# Fitting an antibody to an anti-sigma factor antagonist

How can an antibody cover exposed hydrophobic side chains while satisfying the charges and backbone groups beside them? That is the problem posed by this largely helical site on an anti-sigma factor antagonist from Bacillales. All structures and binding outcomes here are computed, with no experiment behind them.

Target: MNIQVEEIGGVTIIPLEGRLDGNNAGVAEGVFLGLFAEGKGTFVFDFSELQYISSAGLRVVLVAAKKLRASKGRMICANLAEQVYDVFEMSGFTSILEIAGTKEEALAKLQAGA

Starting Fv: VH: QVQLQESGPGLVKPSETLSLTCTVSGFSTSIYGLHWVRQAPGKGLEWLGVILSLEETYYNTPFTSRLTISVDTSKNQFSLKLSSVTAADTAVYYCARESSRAFEHWGQGTLVTVSS VL: EIVLTQSPDFQSVTPKEKVTITCRASQSVSNYLHWYQQKPDQSPKLLIKHASTLESGIPSRFSGSGSGTDFTLTINSLEAEDAATYYCQQTVNVLFTFGQGTKLEIK

This is the structural model for those sequences.
């Protein structure tokens, strides 16, 4: 998994693609942790190109959410495909994560809440 | 057919641990969020906590030091342990399954009395 | 903590009347507000989810409205079987909370 991080208006965007599973969860987690260690506190996880998420992938999202909550940062998950959203909902993660329909909606929410 | 059923002792002595089991059918405990709610006699509903997928737990603030929620996915059971109980912990205890953030399915409830 | 305050705490009502129960949240809960009915010695039963969606099998005399901080449960023509305690609940995020309850009795 090759992750091309973007910065827009103080928001760090982590695009995810293909599959987020046990083979690549560590890479995604490492990218987030590196950015978090640099002092980034406002994130969008962009799922527009992601078609599959496993329990290992869900754990990466959970680690990010917990670290940002502890540091009073914020994250939004955006552009979830229906099958990925269904995994989030069945897992109960929709009650602990902020989710937006699109990346543009997520950015608007983060800028309005700032 | 989704069903939840609470079980456990109806009487617990002060300072001991209250321990309850919720046996479920019609869905997998490895997938859904599973909640505990209680109701003291003549009082309202109080949310205690939840266990989510990946066994991630969230407890209501007054209970963070005393409450443990766990799951045994092989038995389709989850459990509640509340340590150091007092008479204030006397209540009907419910387990509930969330669906789209609403509690669509509830157990019948079990009364637990904390008394010497 | 998000506090839900219901009004009234108690109401004695006549059959066929329109009954309105309110729930006010201490901060916005969007539409993640649900209504439950509880009869004596029974488990709570979901009536309305997401502020206004009627749960399957619930009579159409029940309706819900509102968003954000102010919500209303309405019973358009009260039946004797509607004598119960009603609770609102918010689930916008964990730590979930319930309102204190509203008890309806038949005159």
């Amino acid at each position: 998994m090759n992750i091309q991080v973007e910065e827009i208006g103080g928001v760090t965007i982590i695009p995810l693609e293909g599959r987020l599973d046990g083979n690549n969860a560590g890479v995604a987690e490492g990218v987030f942790l590196g950015l978090f260690a640099e002092g980034k506190g406002t994130f969008v996880f962009d799922f527009s190109e992601l078609q599959y998420i496993s329990s290992a992938g869900l754990r990466v999202v959970l680690v990010a959410a917990k670290k940002l909550r502890a540091s009073k940062g914020r994250m939004i998950c955006a552009n979830l495909a229906e099958q990925v959203y269904d995994v989030f909902e069945m897992s109960g993660f929709t009650s602990i994560l902020e989710i937006a329909g699109t990346k543009e909606e997520a950015l608007a929410k983060l800028q309005a809440g700032a | 057919q989704v069903q939840l059923q609470e079980s456990g002792p109806g009487l617990v002595k002060p300072s001991e641990t209250l321990s309850l089991t919720c046996t479920v059918s019609g869905f997998s405990t490895s997938i859904y969020g599973l909640h505990w709610v209680r109701q003291a006699p003549g009082k309202g509903l109080e949310w205690l906590g939840v266990i989510l997928s990946l066994e991630e737990t969230y407890y209501n603030t007054p209970f963070t030091s005393r409450l443990t929620i766990s799951v045994d996915t092989s038995k389709n059971q989850f459990s509640l342990k509340l340590s150091s109980v007092t008479a204030a912990d006397t209540a009907v205890y419910y387990c509930a399954r969330e669906s789209s953030r609403a509690f669509e399915h509830w157990g019948q409830g079990t009364l637990v009395t904390v008394s010497s | 903590e998000i506090v839900l305050t219901q009004s009234p705490d108690f109401q004695s009502v006549t059959p066929k009347e329109k009954v309105t129960i309110t729930c006010r949240a201490s901060q916005s809960v969007s539409n993640y507000l649900h209504w439950y009915q509880q009869k004596p010695d029974q488990s709570p039963k979901l009536l309305i989810k997401h502020a206004s969606t009627l749960e399957s099998g619930i009579p159409s005399r029940f309706s819900g409205s509102g968003s954000g901080t102010d919500f209303t449960l309405t019973i358009n023509s009260l039946e004797a079987e509607d004598a119960a305690t009603y609770y609102c609940q918010q689930t916008v995020n964990v730590l979930f909370t319930f309102g204190q309850g509203t008890k309806l009795e038949i005159k």

Numbering runs sequentially along each chain. Binder residues carry VH or VL; all others are the target's.

At the start, VH L54 rests against L58, R59 and F93, and VH E56 forms a salt bridge with K66. VH I31 touches M90, while VH L52, VH Y58 and VL V94 gather around I96. This design is the current lead until a round improves on it.

## Round 1: VH R101->A + VL F96->L

Would these changes be worth keeping?

Prediction: No, binding declines. In the current lead, VH R101 hydrogen-bonds to the T94 backbone and VL F96 lies against S95. Smaller side chains may forfeit both contacts, but the variant has no reliable pose.

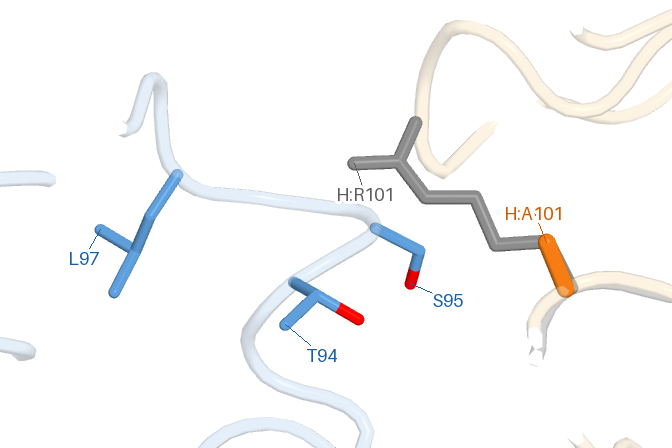
VH R101->A, overlaid on the earlier pose near T94, S95 and L97, with the old side chain gray, the new orange and target residues blue. In every panel, a dashed line is a polar contact in that particular model; only those that persist from model to model count as bonds in the text.

## Round 2: VH S53->I + VH Y58->H

Is this variant affinity-enhancing, affinity-reducing or neutral?

Prediction: Affinity-reducing. VH S53 shares a backbone hydrogen bond with S91, and VH Y58 covers I96. Isoleucine might crowd the first contact and histidine weaken the second, though the new pose is uncertain.

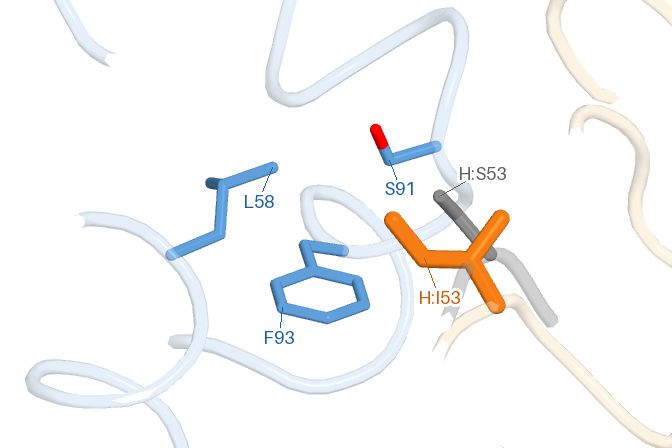
VH S53->I beside L58, S91 and F93.

## Round 3: VH Y32->I + VH G33->F

How would binding shift with this pair?

Prediction: It would likely weaken. Both original residues only graze M90, and the variant cannot be placed confidently. Perhaps a phenyl ring cannot fit where glycine sits.

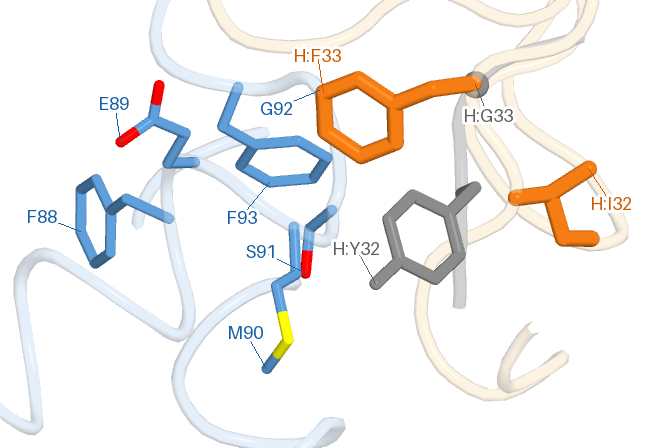
VH Y32->I + VH G33->F, overlaid on the earlier pose near M90, S91 and G92.

## Round 4: VH I31->Y + VH S99->Y

With only these differences, would binding remain the same?

Prediction: No, it would increase greatly. VH S99 has no steady contact, whereas tyrosine reaches from CDR-H3 to pack against E89 and M90 and hydrogen-bond to E89. VH Y31 still touches M90, and VH Y32 gains a backbone bond to it. The added reach of VH Y99 plausibly helps, though neither change is isolated. Both enter the current lead.

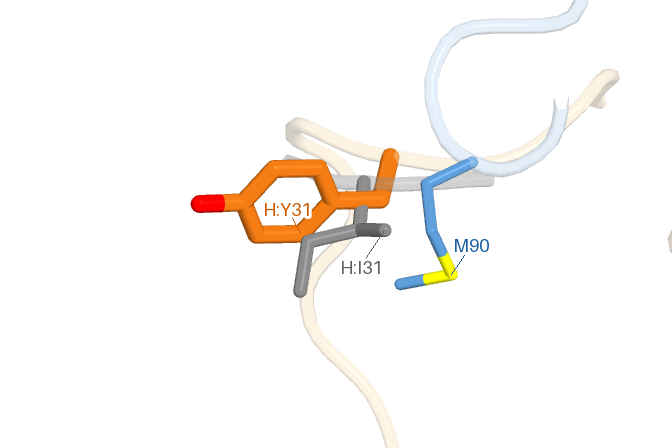
VH I31->Y beside M90.

## Round 5: VH Y31->I + VL N31->S

What's the verdict on this pair?

Prediction: Unfavourable, with weaker binding. VH residue 31 touches M90 either way, and VL residue 31 never makes steady contact. Despite some new packing elsewhere, hydrogen bonds vanish from VH Y32 to M90, VH S53 to S91 and VH Y99 to E89, suggesting an indirect cost.

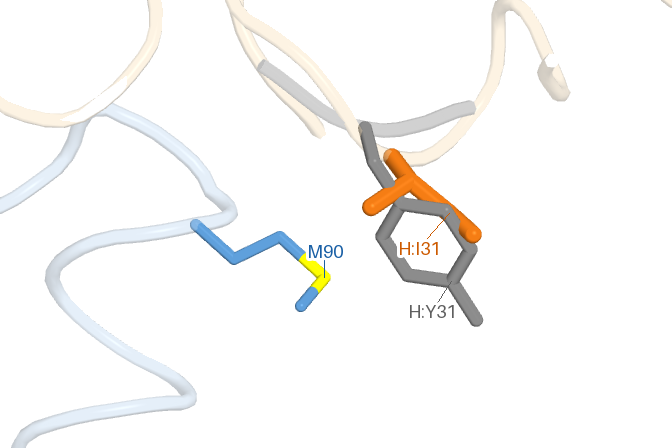
VH Y31->I beside M90.

## Round 6: VH Y31->I + VH G33->A

Claim: this variant binds better than the current lead. Agree or disagree?

Prediction: Agree, it binds better. VH I31 touches S91 as well as M90, and VH A33 brushes M90, S91 and G92, where glycine makes no steady contact. The same hydrogen bonds vanish as in round 5, but VH Y99 now bonds to D86 and VH L54 reaches L62. Alanine may steady CDR-H1 without crowding it. Both changes carry forward.

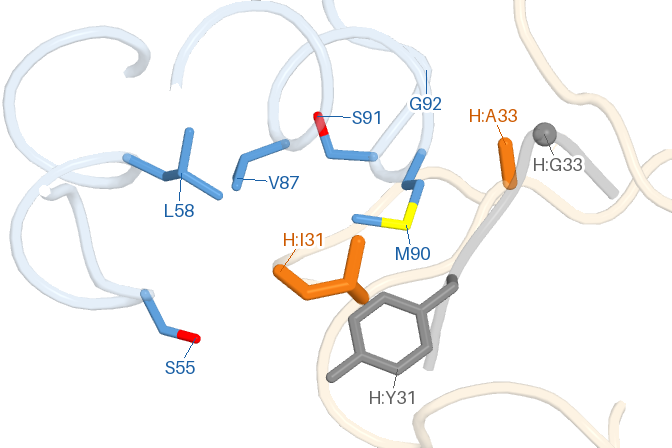
VH Y31->I + VH G33->A beside M90, S91 and G92.

## Round 7: VH L52->Y + VH Y99->I

Would this pair be worth adopting?

Prediction: No, binding declines. VH Y52 adds S95 to leucine's contacts with G92 and I96, but VL V94 loses its hold on S95 and I96. VH I99, shorter and lacking a hydroxyl, gives up D86, E89 and M90. Either loss could matter.

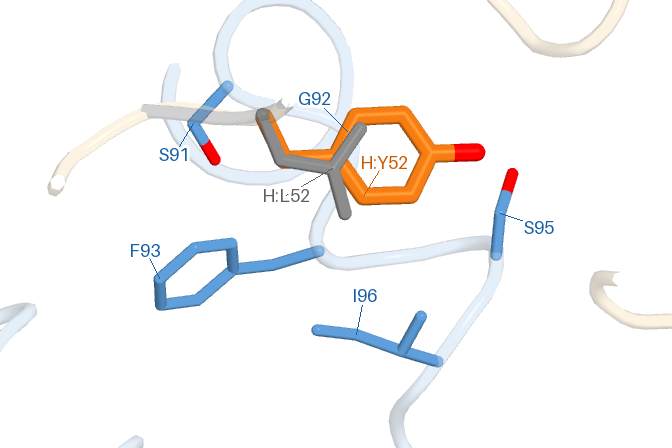
VH L52->Y beside G92, S95 and I96.

## Round 8: VH S53->R + VL N93->S

How should we classify this variant's effect on affinity?

Prediction: Strongly affinity-reducing. VH R53 keeps the backbone bond to S91, adds a hydrogen bond to S55 and touches L58. VL residue 93 grazes S95 either way. Only the VH I31 contact with S91 disappears, so the contacts hardly explain the drop.

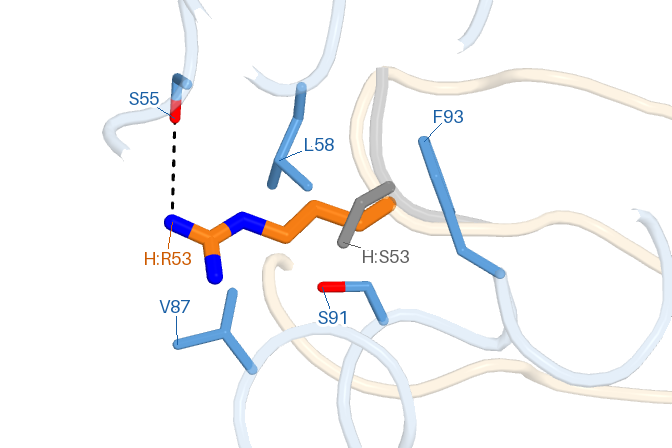
VH S53->R beside S55, L58 and S91.

## Round 9: VH S100->R + VL V94->M

Which way would binding move?

Prediction: It would likely weaken sharply. VH R100 trades serine's hydrogen bond to E89 for a salt bridge with D86, while VH Y99 loses its D86 bond and E89 packing. Arginine may compete with its neighbour. VL M94 keeps valine's contacts and adds packing against S95.

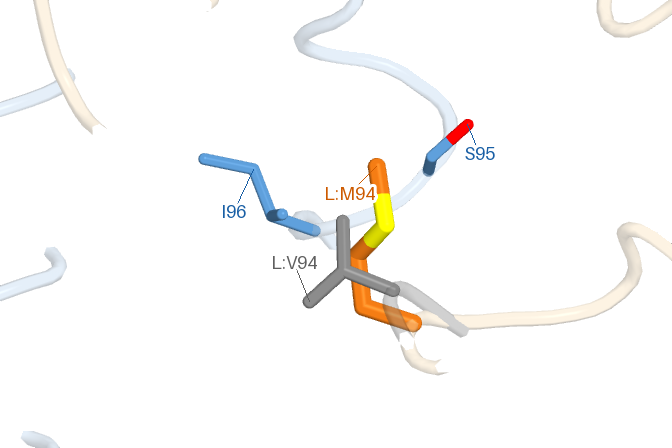
VL V94->M beside S95 and I96.

## Round 10: VH I31->L + VH Y32->E

If nothing else differed, would binding hold steady?

Prediction: No, it would fall steeply. VH I31 packs against M90 and S91, which VH Y32 skims. No trustworthy pose emerges, but glutamate may be unwelcome near acidic D86 and E89.

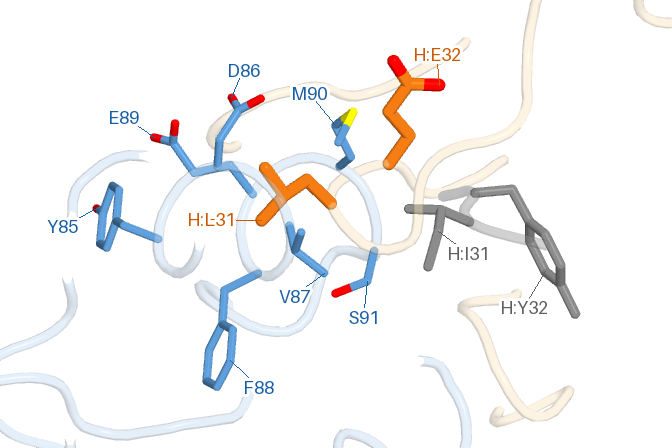
VH I31->L + VH Y32->E, overlaid on the earlier pose near D86, E89, M90 and S91.

## Round 11: VH Y32->F + VH E56->D

What's the verdict here?

Prediction: Unfavourable; binding weakens. VH F32 keeps tyrosine's light contacts. VH D56 retains the K66 salt bridge and L62 contact but stops packing against K66. Glutamate's extra methylene may matter, although the missing tyrosine hydroxyl could too.

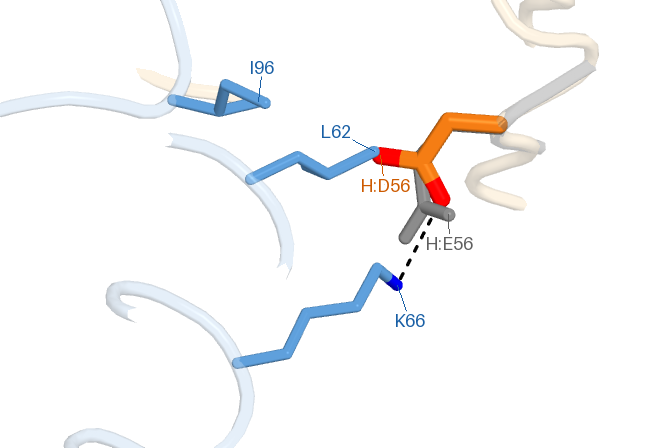
VH E56->D beside L62, K66 and I96.

## Round 12: VH Y32->G + VH Y58->W

Claim: this pair beats the current lead. Agree or disagree?

Prediction: Disagree; it binds far worse. VH W58 extends beyond I96 to A65, K66 and R69, and VH G32 gains a backbone bond to M90. But the pose shifts, parting VH I31 from S91 and VH L54 from L62, and breaking the VH Y99 bond to D86. The new contacts apparently do not compensate.

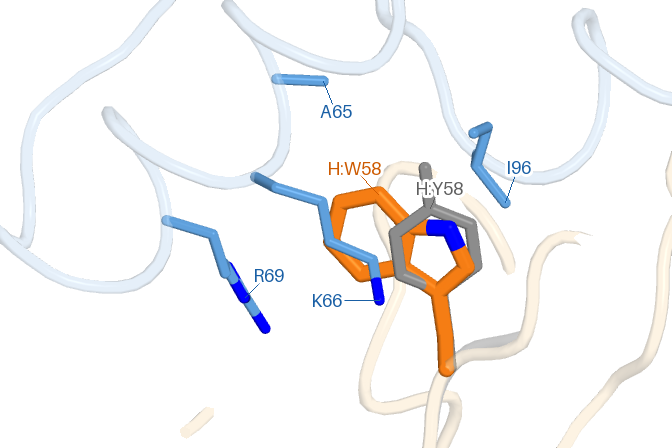
VH Y58->W near A65, K66, R69 and I96, with the old binder overlaid on the new pose.

## Round 13: VH Y32->H + VH L54->W

Would these changes deserve keeping?

Prediction: No, binding declines greatly. VH L54 nestles among S55, L58, R59, L62 and F93, while VH Y32 only skims the target. Tryptophan may be too bulky, though no dependable pose confirms this.

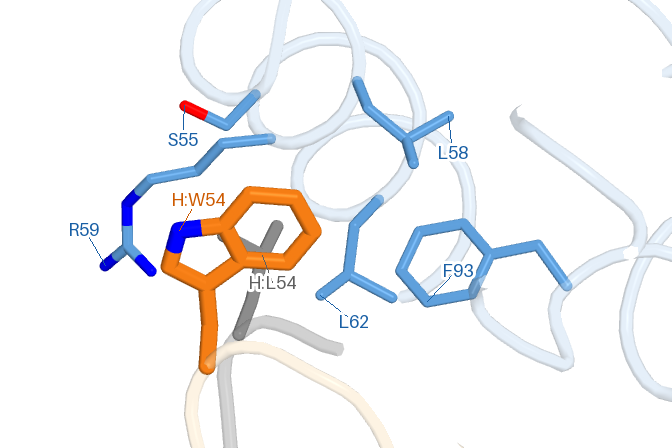
VH L54->W beside S55, L58, R59, L62 and F93.

## Round 14: VH A33->G + VH Y99->N

Does this variant enhance affinity, reduce it or leave it alone?

Prediction: It reduces it greatly. VH N99 loses tyrosine's contacts with D86, E89 and M90, suggesting that polarity without reach is insufficient. VH G33 grazes only M90, and VH I31 loses S91.

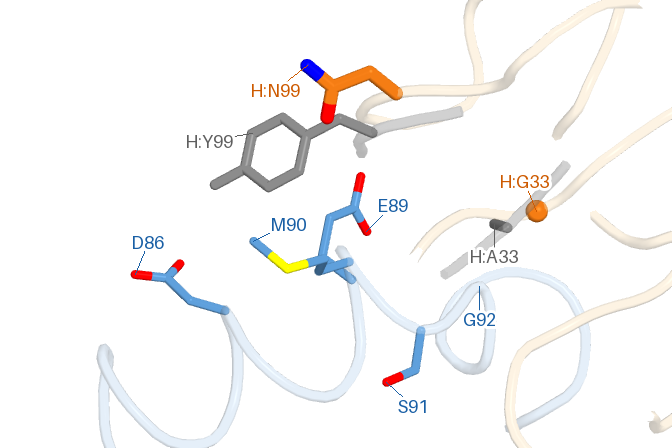
VH A33->G + VH Y99->N beside D86, E89, M90, S91 and G92.

## Round 15: VH I31->T + VH R101->S

How would binding respond?

Prediction: It would probably weaken a great deal. Threonine offers M90 less hydrophobic surface, and serine may not reach the T94 backbone as arginine does. With the pose unresolved, both remain inferences.

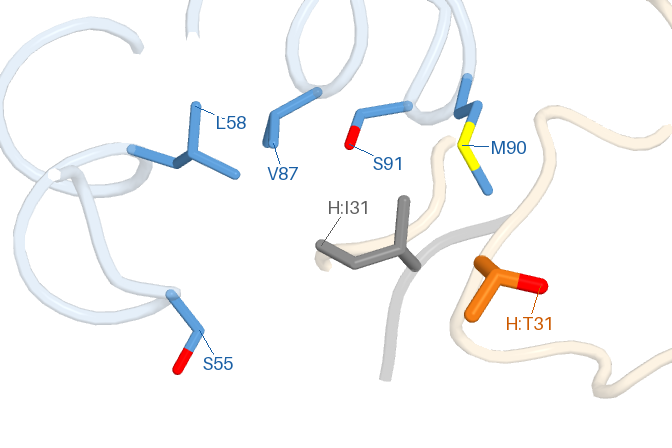
VH I31->T beside V87, M90 and S91.

## Round 16: VH L54->G + VH S100->D

With just this pair changed, would binding stay the same?

Prediction: No, it would drop sharply. Glycine removes the side chain lying against L58, L62 and F93, and aspartate puts negative charge where serine bonds to E89. Both could hurt, but the variant's placement is uncertain.

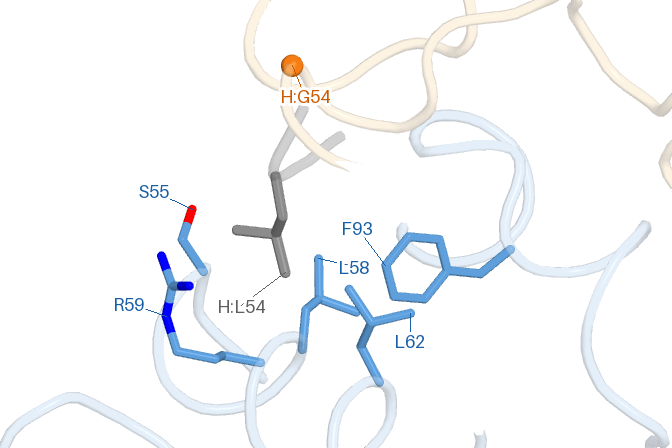
VH L54->G, overlaid on the earlier pose near L58, R59, L62 and F93.

## Round 17: VH L54->F + VH S100->Y

What's the verdict on these aromatics?

Prediction: Unfavourable, with much weaker binding. VH F54 touches the same residues as leucine, which need not mean an equal fit. VH Y100 bonds to D86 instead of E89, and VH Y99 loses its D86 bond and E89 packing. As in round 9, a large neighbour may displace it.

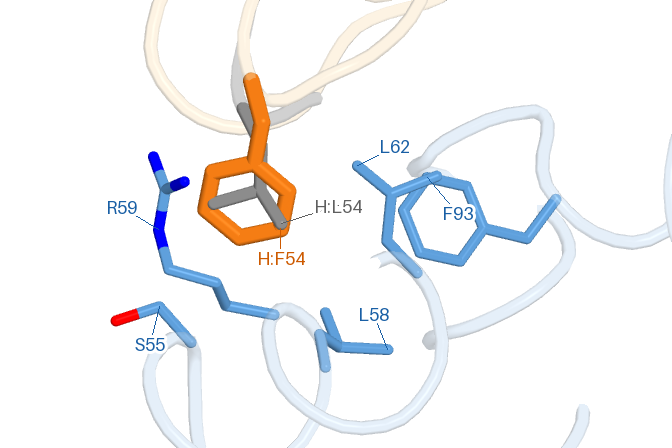
VH L54->F beside S55, L58, R59, L62 and F93.

## Round 18: VH T29->V + VH A102->Y

Claim: this variant outdoes the current lead. Agree or disagree?

Prediction: Agree, it binds better. Neither position contacts the target steadily, before or after, so the effect may come through loop shape. VH Y99 and the VH S100 backbone gain hydrogen bonds to E89, and VH Y32 settles against M90. Meanwhile VH I31 loses S91, VH E56 loses L62, and VL V94 loses its S95 backbone bond. Both changes are kept.

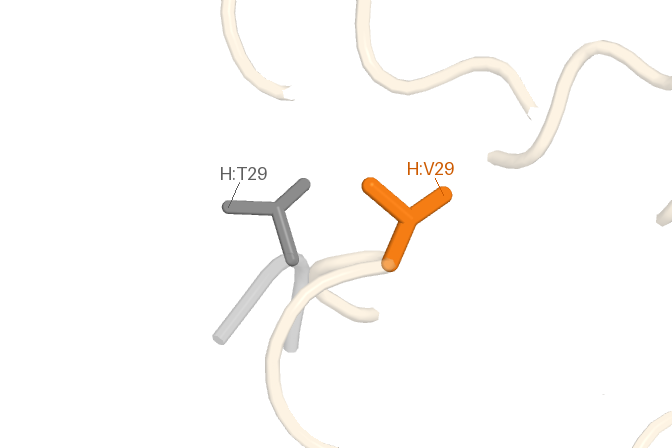
VH T29->V, with no target residue close enough to draw.

## What does this target want?

The round 18 design is the best overall, predicted to bind far better than the start. It carries VH T29->V + VH G33->A + VH S99->Y + VH A102->Y.

Final Fv: VH: QVQLQESGPGLVKPSETLSLTCTVSGFSVSIYALHWVRQAPGKGLEWLGVILSLEETYYNTPFTSRLTISVDTSKNQFSLKLSSVTAADTAVYYCAREYSRYFEHWGQGTLVTVSS VL: EIVLTQSPDFQSVTPKEKVTITCRASQSVSNYLHWYQQKPDQSPKLLIKHASTLESGIPSRFSGSGSGTDFTLTINSLEAEDAATYYCQQTVNVLFTFGQGTKLEIK

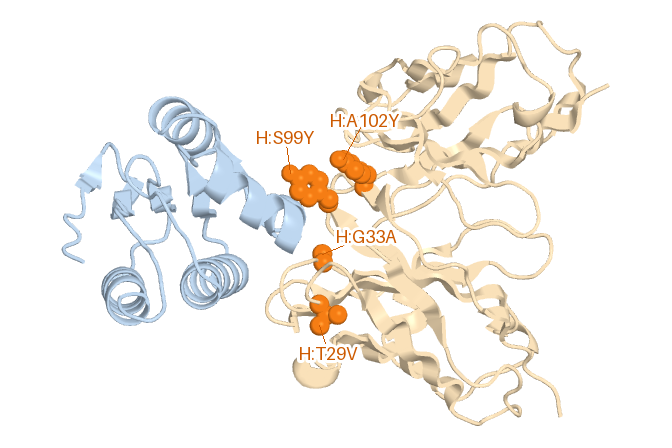
The final complex, with the target pale blue, the binder pale orange and side chains differing from the start as orange spheres.

The predictions favor moderately sized hydrophobic side chains on the nonpolar surface: VH L54 against L58, L62 and F93, VH L52 against G92, F93 and I96, and VH I31 on M90, where tyrosine also fits. VH Y58 and VL V94 help cover I96.

For polar contacts they favor reach, with VH Y99 spanning D86, E89 and M90, VH E56 pairing with K66, and VH R101 bonding to T94. Where backbones meet, they favor small residues: VH A33, VH S53 and VH S100. Away from direct contact, VH V29 and VH Y102 are favored as a pair.

Because changes come in pairs, single-position lessons remain tentative. Still, the predictions argue against bulk at VH 33, 53 or 100, acids at VH 32 or 100, glycine or aromatics at VH 54, and shortening VH Y99 or VH R101. Extra contacts alone do not ensure better predicted binding, particularly when they disturb those already in place.